# Fitting an antibody to a FaeA/PapI family regulator

A protein surface that mixes aromatic rings with charged and polar groups poses a chemical problem. A binder can gain by shielding the rings from water, but each polar group it buries needs a new partner. The site considered here, on a FaeA/PapI family transcriptional regulator from Enterobacterales, presented that mixture across helices, loops and a little strand.

Target sequence: MEGCNKGKQDNYSVIIDVIKYKFYCGEQWVSTRQIADAANMTIYQARQYLMSLSDAGVVIRAGGGKGGKVRWSLNY

The binder was an antibody Fv, made of heavy and light variable domains.

Starting sequences: VH: EVKLEESGGGLVQPGGSMKLSCVASGFTYDSYYMNWVRQSPEKGLEWVAEIIPAFESYVTYYAESVKGRFTISSDKSKRSVYLQMNNLRAEDTGIYFCSLRRRKNEYWGQGTLVTVSS VL: QAVVTQESALTTSPGETVTLTCRSSTGAVTGENVANWVQEKPDHLFTGLIGGGFSRIPGVPARFSGSLIGDKAALTITGAQTDDEAIYFCALWVKYQIVFGGGTKLTVL

Computed backbone of the complex, before any changes:
């Protein structure tokens, strides 16, 4: 628990922590809904932060075509 | 070709402080994950700390054995990562490597030796 | 406290296929990015072999491959060479920690 808490965090950091936690649970690819729920924000908020992180090359975006859900992962 | 070069190691007494540096070069991207890993004969390889860019800030993670004593930081303009080590113990002795991860790739530096001894 | 366990030593011969394994004390190894593999040669020369998604790192020979076998991560060397004599570490991501195994000393005779 203490290793997961870095004090006061901005929303970008919260999203990275959520994705990393899901990665620990064996889920390398995580949906926008999953991130929003775990980070306690709306899907719209989560999408905006994730798009910014993706544009910066911090996270990877995949999926989202033909009825598919957009998924996100760390850029390991 | 990605290159990582550590520096700043040496001999230090228990309770002392030391700062390690790692300079990265050979690439054009601005976003990458950096780690410190140490090796000792007694414990083998031990992950120490990680720093991940969070847009205009960073998120950091530490091994339990160093939490509260070590601080990882970055200077993006110098493509450098640092490890500030305080209240050093004999158990912190080892060769310290930086590693860079991005797009399923992983690169290692040559290491810098830290010896904590009276 | 997560512990990552590897075989301490394995011996193989040139041309043979050998598989090294990596097990987590916390449960089954899952996900593409939970197992990274690195090679150590004399004087602490570390080279990444397998990165995220079981991807072979650029420049690494095709004989190296990463996979999941059951609940363990695995590194397979297909057609081992004498140059492959080294220590091989796996690293698993557990609870925001990166945990290394103890390393497998591979001898090629």

Residues are numbered sequentially along each chain, without a standard antibody scheme. All structures and binding effects here were computed rather than measured, so read them as predictions.

In the starting model, heavy E50 formed a salt bridge with target K20, and heavy Y61 hydrogen-bonded to target D17. Heavy Y33, E50 and R101 joined light W93 around target Y76. A script chose the replacements, and each variant was compared with the working design, meaning the best one so far.

## 1. Light S55N

Light S55, in CDR-L2, had no stable contact with the target. Replacing it with asparagine left predicted binding essentially unchanged. The new amide found no partner either, as might be expected of a polar swap outside the interface. The working design kept serine.

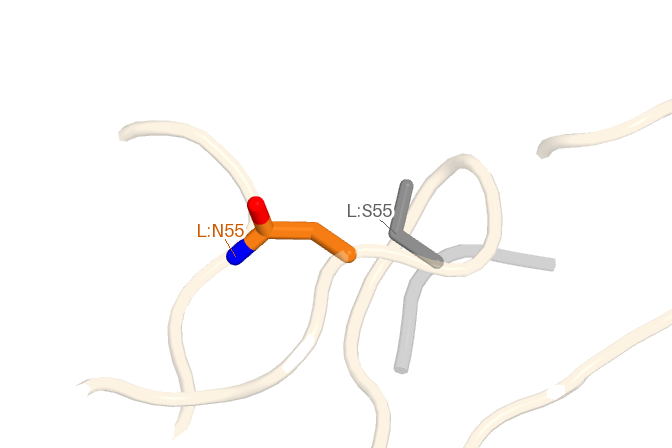
Light S55N is shown with the old side chain in gray and the new in orange; target residues, blue in close-ups, are too distant to appear here. Here and below, any dashes link polar atoms that lie close in one sampled model; a bond that most other predictions lack is treated as absent in the text.

## 2. Light I98W

Tryptophan replaced light I98, a CDR-L3 residue that did not consistently touch the target. The variant ranked far lower and was dropped. Its binding pose was uncertain, so no new contacts could be assigned, though the bulky indole may have crowded its neighbors.

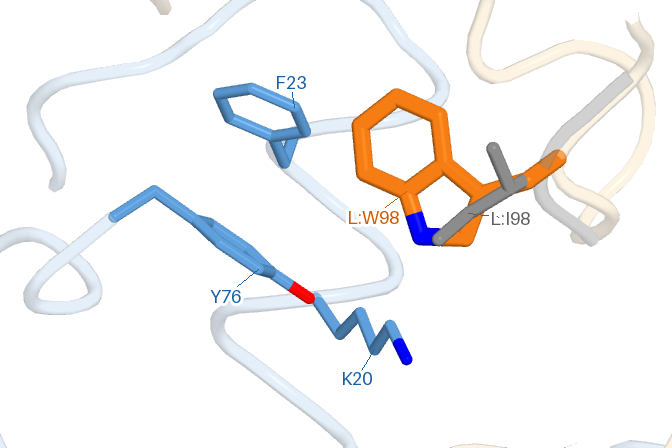
Light I98W is overlaid on the earlier design's pose, with target K20, F23 and Y76.

## 3. Heavy E56D

Heavy E56, in CDR-H2, lacked a lasting target contact. Aspartate preserved its negative charge on a side chain one carbon shorter. Predicted binding improved, and this became the working design.

Heavy D56 did not engage the target either, but its neighbors' contacts changed. Heavy F55 now lay against target L53 and A56, and heavy S57 hydrogen-bonded to target S13, while heavy P53 lost contact with target V58. The benefit was probably indirect, arising from how the loop settled.

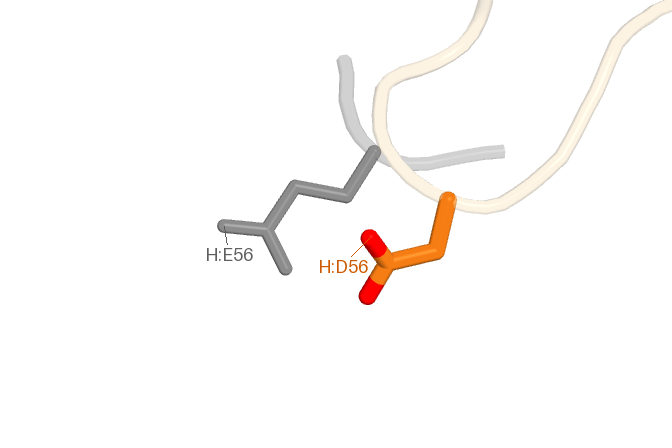
Heavy E56D is shown with no target residue near enough to draw.

## 4. Light V34F

Light V34, in CDR-L1, rested against target F23 and was enlarged to phenylalanine. This was expected to reduce affinity sharply, so valine stayed. No reliable pose emerged. The ring may have fitted poorly here, but there were no contacts with which to check that idea.

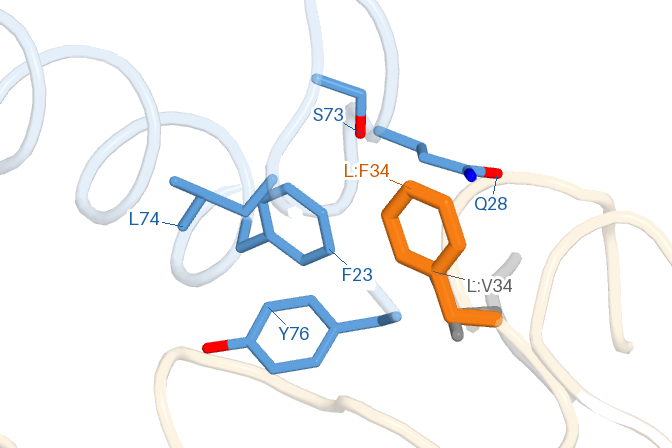
Light V34F is placed on the earlier design's pose beside target F23, Q28, S73, L74 and Y76.

## 5. Heavy R102I

In CDR-H3, heavy R102 only grazed target A56 and G57. With isoleucine in its place, the variant ranked lower and was set aside. Isoleucine made no persistent contact. So small a change in contacts did not explain the result, although the lost charge or altered loop shape could have mattered.

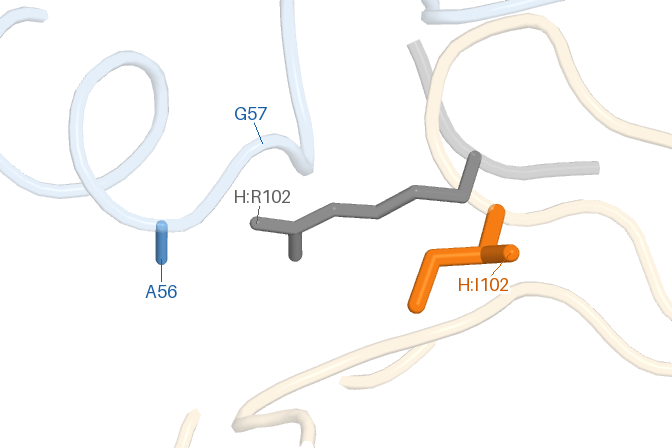
Heavy R102I appears beside target A56 and G57.

## 6. Heavy Y33I

Heavy Y33, in CDR-H1, hydrogen-bonded to the backbone of target V58 and N75 and lay against target L74, N75 and Y76. Exchanging it for isoleucine greatly reduced predicted binding, and tyrosine was retained.

The variant could not be placed on the target with confidence. Isoleucine removed both the flat ring and its hydroxyl, so either loss might have been responsible.

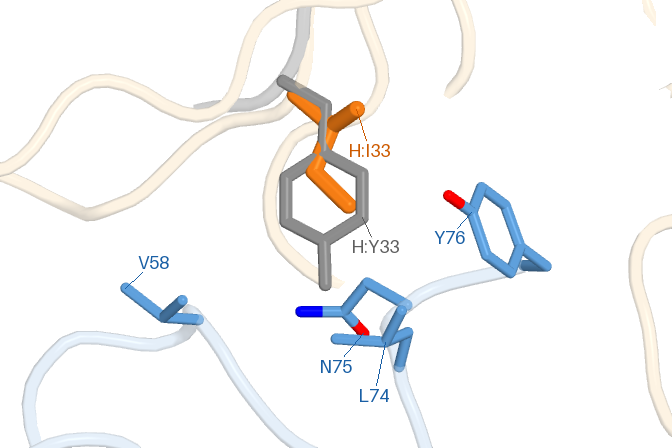
Heavy Y33I is superimposed on the earlier design's pose, with target V58, L74, N75 and Y76.

## 7. Light G52Y and light W93F

Light G52 in CDR-L2, which had no regular target contact, became tyrosine. Light W93 in CDR-L3, which touched target F23 and Y76, became phenylalanine. Together they ranked higher, and both entered the working design.

Light Y52 reached target F23, Q28 and Y76 and hydrogen-bonded to that glutamine. Light F93 kept the tryptophan's partners and added target Y24, while light V34 lost touch with target F23. The new rings plausibly covered this aromatic patch more fully, but neither replacement could be credited alone.

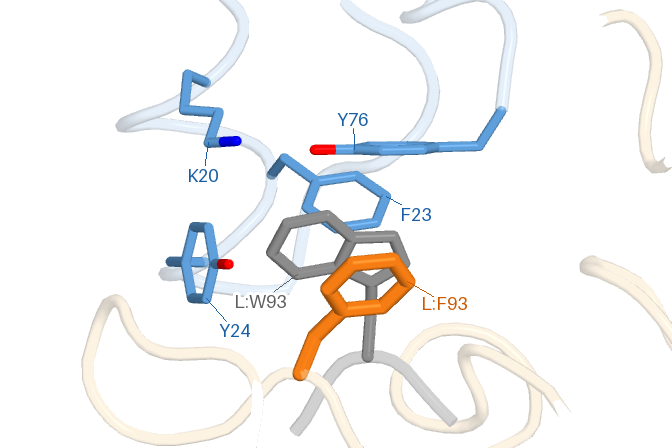
Light W93F is shown among target K20, F23, Y24 and Y76.

## 8. Light Y96F

By this stage, light Y96 in CDR-L3 sat against target Y21 and Y24. Phenylalanine removed only its hydroxyl. The replacement was expected to enhance affinity and was carried forward.

Light F96 touched the same target tyrosines. The old hydroxyl had no steady hydrogen bond to the target in the preceding design, so removing it may have lowered the cost of shedding water while preserving the ring contacts.

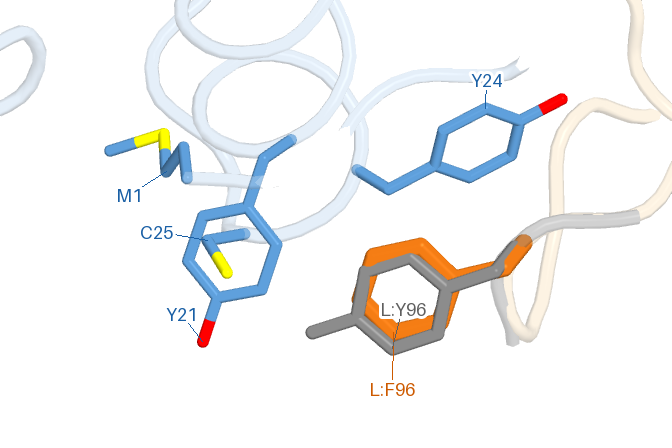
Light Y96F appears with target M1, Y21, Y24 and C25.

## 9. Heavy Y33F and light V34F

Phenylalanine replaced both heavy Y33, still bonded to the backbone of target V58 and N75, and light V34, now without a stable target contact. Predicted binding was strongly reduced, and the pair was discarded.

Heavy F33 kept its ring against the target but lost the hydrogen bonds. Light F34 met target F23, G26 and Q28, while light Y52 lost its bond to Q28. Polar contacts had suffered on both chains, leaving each replacement's share unclear.

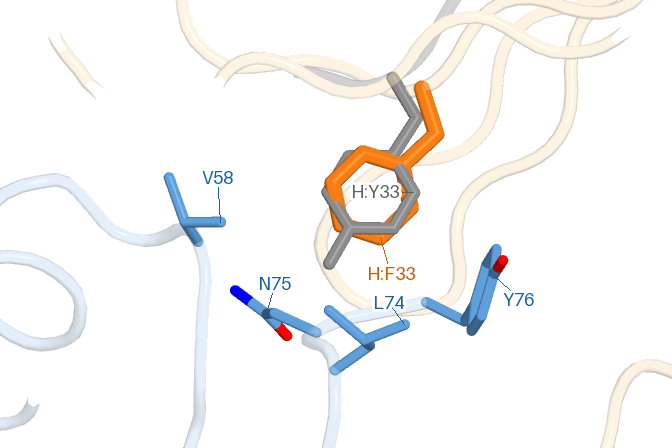
Heavy Y33F is drawn with target V58, L74, N75 and Y76.

## 10. Heavy K104R and light K95R

Heavy K104 in CDR-H3 shared a backbone-to-backbone hydrogen bond with target Y76, and light K95 in CDR-L3 brushed target Y24. Both became arginine. Predicted binding was about the same, and the lysines stayed.

The arginines reproduced those contacts. That seemed reasonable, since the charges were conserved and a main-chain bond need not depend on the side chain.

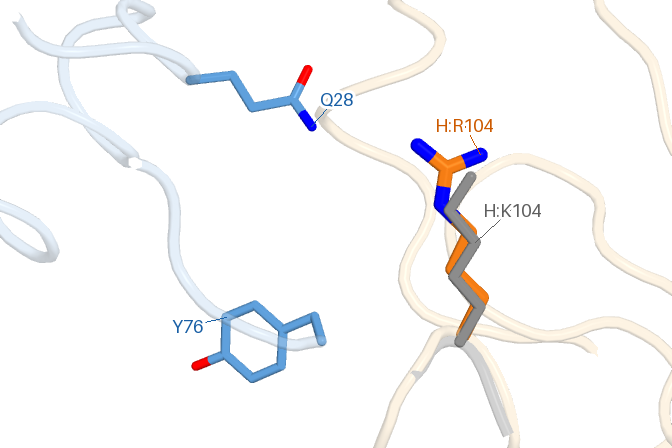
Heavy K104R is shown near target Q28 and Y76.

## 11. Light V34F and light Y52G

Light V34, with no consistent target partner, became phenylalanine. Light Y52, which covered target F23, Q28 and Y76 and hydrogen-bonded to Q28, reverted to glycine. The variant ranked lower and was not adopted.

Light F34 took up contact with the same target residues, while light G52 held none. A ring supplied from this other position apparently could not stand in for the tyrosine, perhaps because its angle differed and it lacked a hydroxyl.

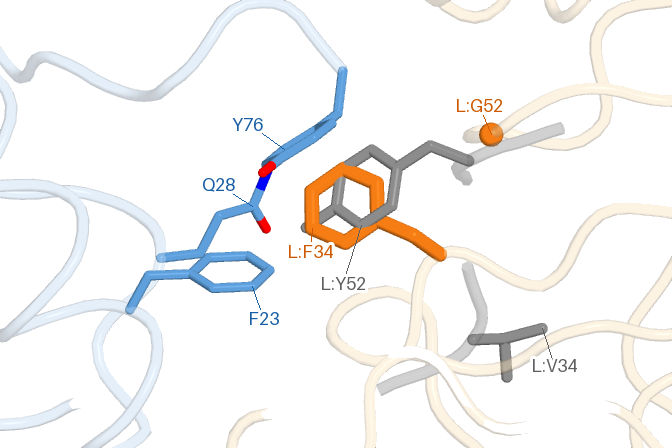
Light Y52G and light V34F appear with target F23, Q28 and Y76.

## 12. Light F96D

Aspartate replaced light F96, the ring lying against target Y21 and Y24. A large reduction in affinity was predicted, so phenylalanine remained.

Light D96 made no sustained target contact. Light E32 and Y52 also lost their hold on target Q28, although light N33 gained contacts with target F23. A small, strongly hydrated carboxylate was probably a poor match for the aromatic surface.

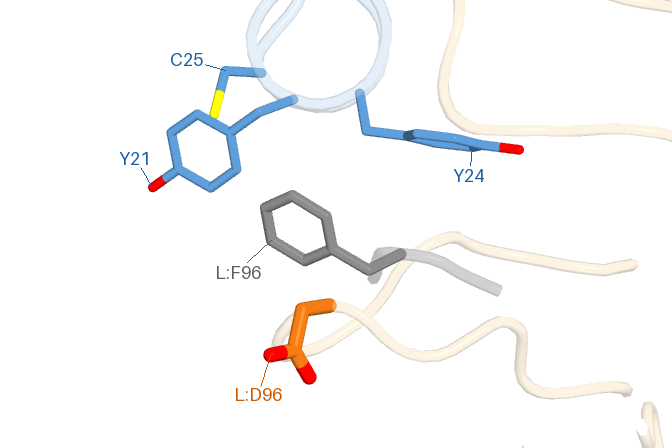
Light F96D is drawn beside target Y21, Y24 and C25.

## 13. Light E32S

Light E32, in CDR-L1, leaned against target Q28 and was shortened to serine. Predicted binding was reduced, and the working design kept glutamate.

Serine only skimmed target F23 and Q28, and the backbone of heavy R103 lost its hydrogen bond to target N75. Glutamate's reach may have helped seat the antibody, though a role for its charge could not be excluded.

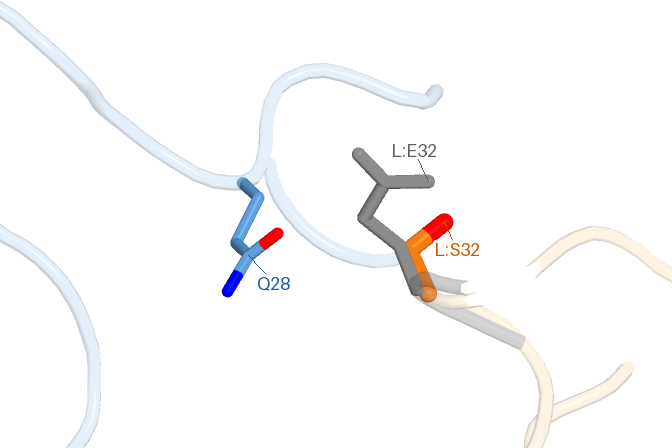
Light E32S is shown next to target Q28.

## 14. Heavy Y33F and light I98W

Heavy Y33, with its bonds to the backbone of target V58 and N75, became phenylalanine. Light I98, now in faint contact with target Y24, became tryptophan. This combination ranked far below the working design and was dropped.

No trustworthy pose was obtained, as with light I98W alone. Crowding and the missing hydroxyl could both have contributed.

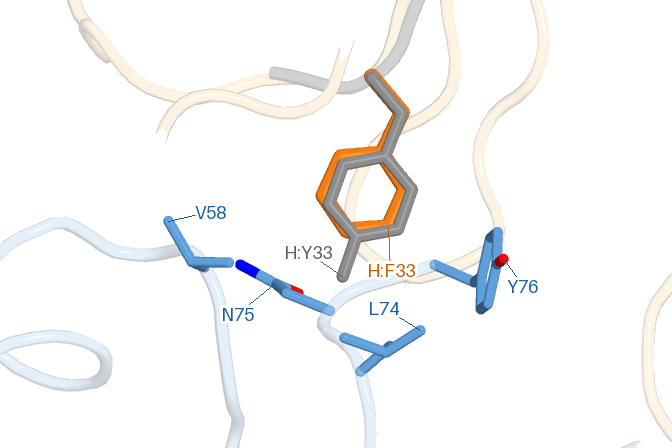
Heavy Y33F appears alongside target V58, L74, N75 and Y76.

## 15. Light V34F and light K95R

Phenylalanine replaced light V34, which had no steady partner on the target, and arginine replaced light K95, at the fringe of target Y24. The pair was expected to reduce affinity, and neither was kept.

Light F34 contacted target F23, G26 and Q28, while light E32 and Y52 lost their contacts with Q28. Light R95 had no lasting contact. Arginine's earlier appearance in a neutral pair made the added ring the likelier cause.

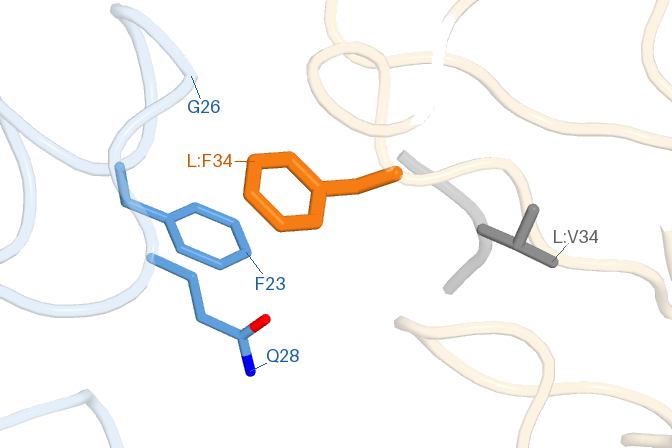
Light V34F is shown with target F23, G26 and Q28.

## 16. Heavy R101L

Heavy R101, in CDR-H3, lay against target Y76. Changing it to leucine reduced predicted binding, so arginine stayed.

Leucine still touched target Y76, but the hydrogen bond from the heavy R103 backbone to target N75 disappeared. Arginine's length or charge may have supported the loop in a way that a branched hydrocarbon could not.

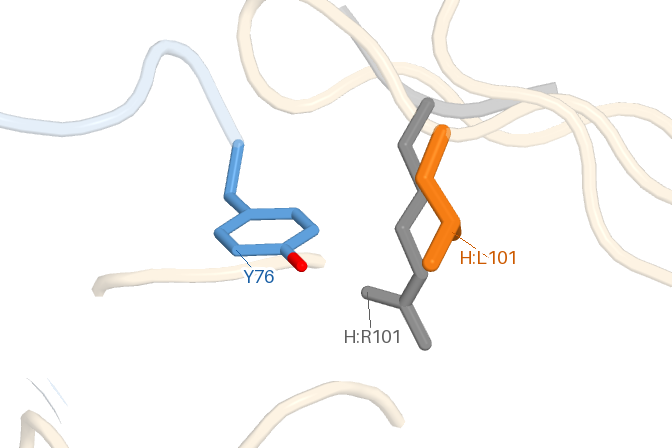
Heavy R101L is drawn beside target Y76.

## 17. Heavy Y33F

Heavy Y33 alone became phenylalanine, at the position that bonded to the backbone of target V58 and N75 and touched target L74 through Y76. The variant ranked far lower, and tyrosine was kept.

The new ring rested against target V58, L74, N75 and Y76, but the hydrogen bonds were gone. This isolated the hydroxyl, whose likely role was to satisfy target backbone groups that binding shielded from water.

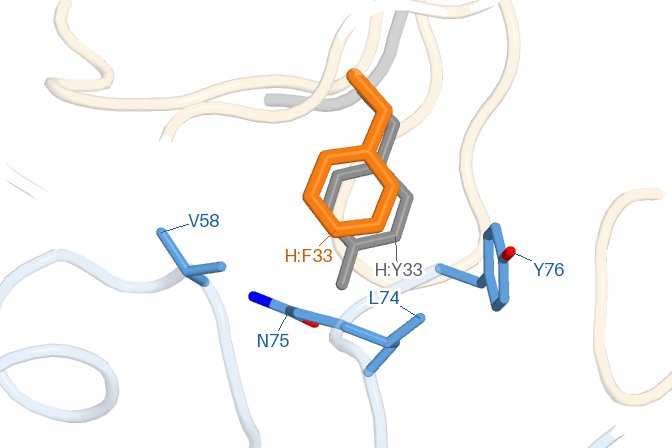
Heavy Y33F is shown among target V58, L74, N75 and Y76.

## 18. Light V34F

Light V34, still without a stable target contact, became phenylalanine with no accompanying replacement. Predicted binding was reduced, leaving the working design as it was.

Light F34 reached target F23, G26 and Q28, and light F96 added target C25. However, light E32 and Y52 both lost target Q28, including the tyrosine's hydrogen bond. The ring seemed to displace more useful contacts. It had also ranked lower before light Y52 existed, suggesting a broader problem with bulk here.

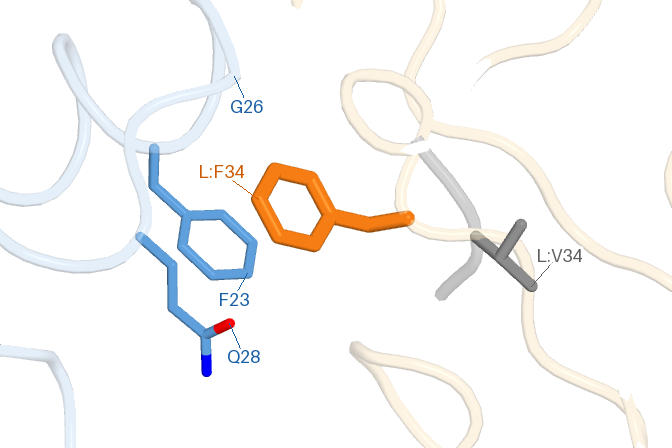
Light V34F appears with target F23, G26 and Q28, with the old binder overlaid on the new pose.

## What this target wants from a binder

The best design was variant 8, carrying heavy E56D and light G52Y, W93F and Y96F. It ranked far higher than the start, and its interface was predicted with confidence.

Final sequences: VH: EVKLEESGGGLVQPGGSMKLSCVASGFTYDSYYMNWVRQSPEKGLEWVAEIIPAFDSYVTYYAESVKGRFTISSDKSKRSVYLQMNNLRAEDTGIYFCSLRRRKNEYWGQGTLVTVSS VL: QAVVTQESALTTSPGETVTLTCRSSTGAVTGENVANWVQEKPDHLFTGLIGYGFSRIPGVPARFSGSLIGDKAALTITGAQTDDEAIYFCALFVKFQIVFGGGTKLTVL

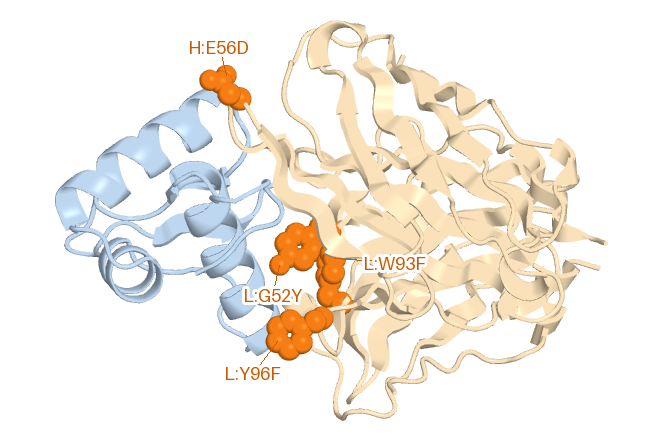
The whole final complex is shown with the target in pale blue, the binder in pale orange and the side chains that differ from the start as orange spheres.

On the heavy chain, the predictions favored tyrosine at 33, with a ring for packing and a hydroxyl for the target backbone. They also preferred arginine at 101 and 102 and, apparently indirectly, aspartate at 56. Heavy E50 and Y61 kept their polar links to target K20, Y76 and D17, though neither was varied.

On the light chain, the predictions favored aromatic cover for target Y21, F23, Y24 and Y76. That meant phenylalanine at light 96 and the pairing of light Y52 with F93, with light Y52 and the long side chain of light E32 also holding target Q28.

The changes to avoid, by these predictions, were large rings at light 34 or 98, a carboxylate at light 96, serine at light 32, branched hydrocarbons at heavy 101 or 102, and loss of the heavy Y33 hydroxyl. Overall, the models favored plain rings against the target's aromatic patch and hydroxyls where a hydrogen-bond partner was within reach.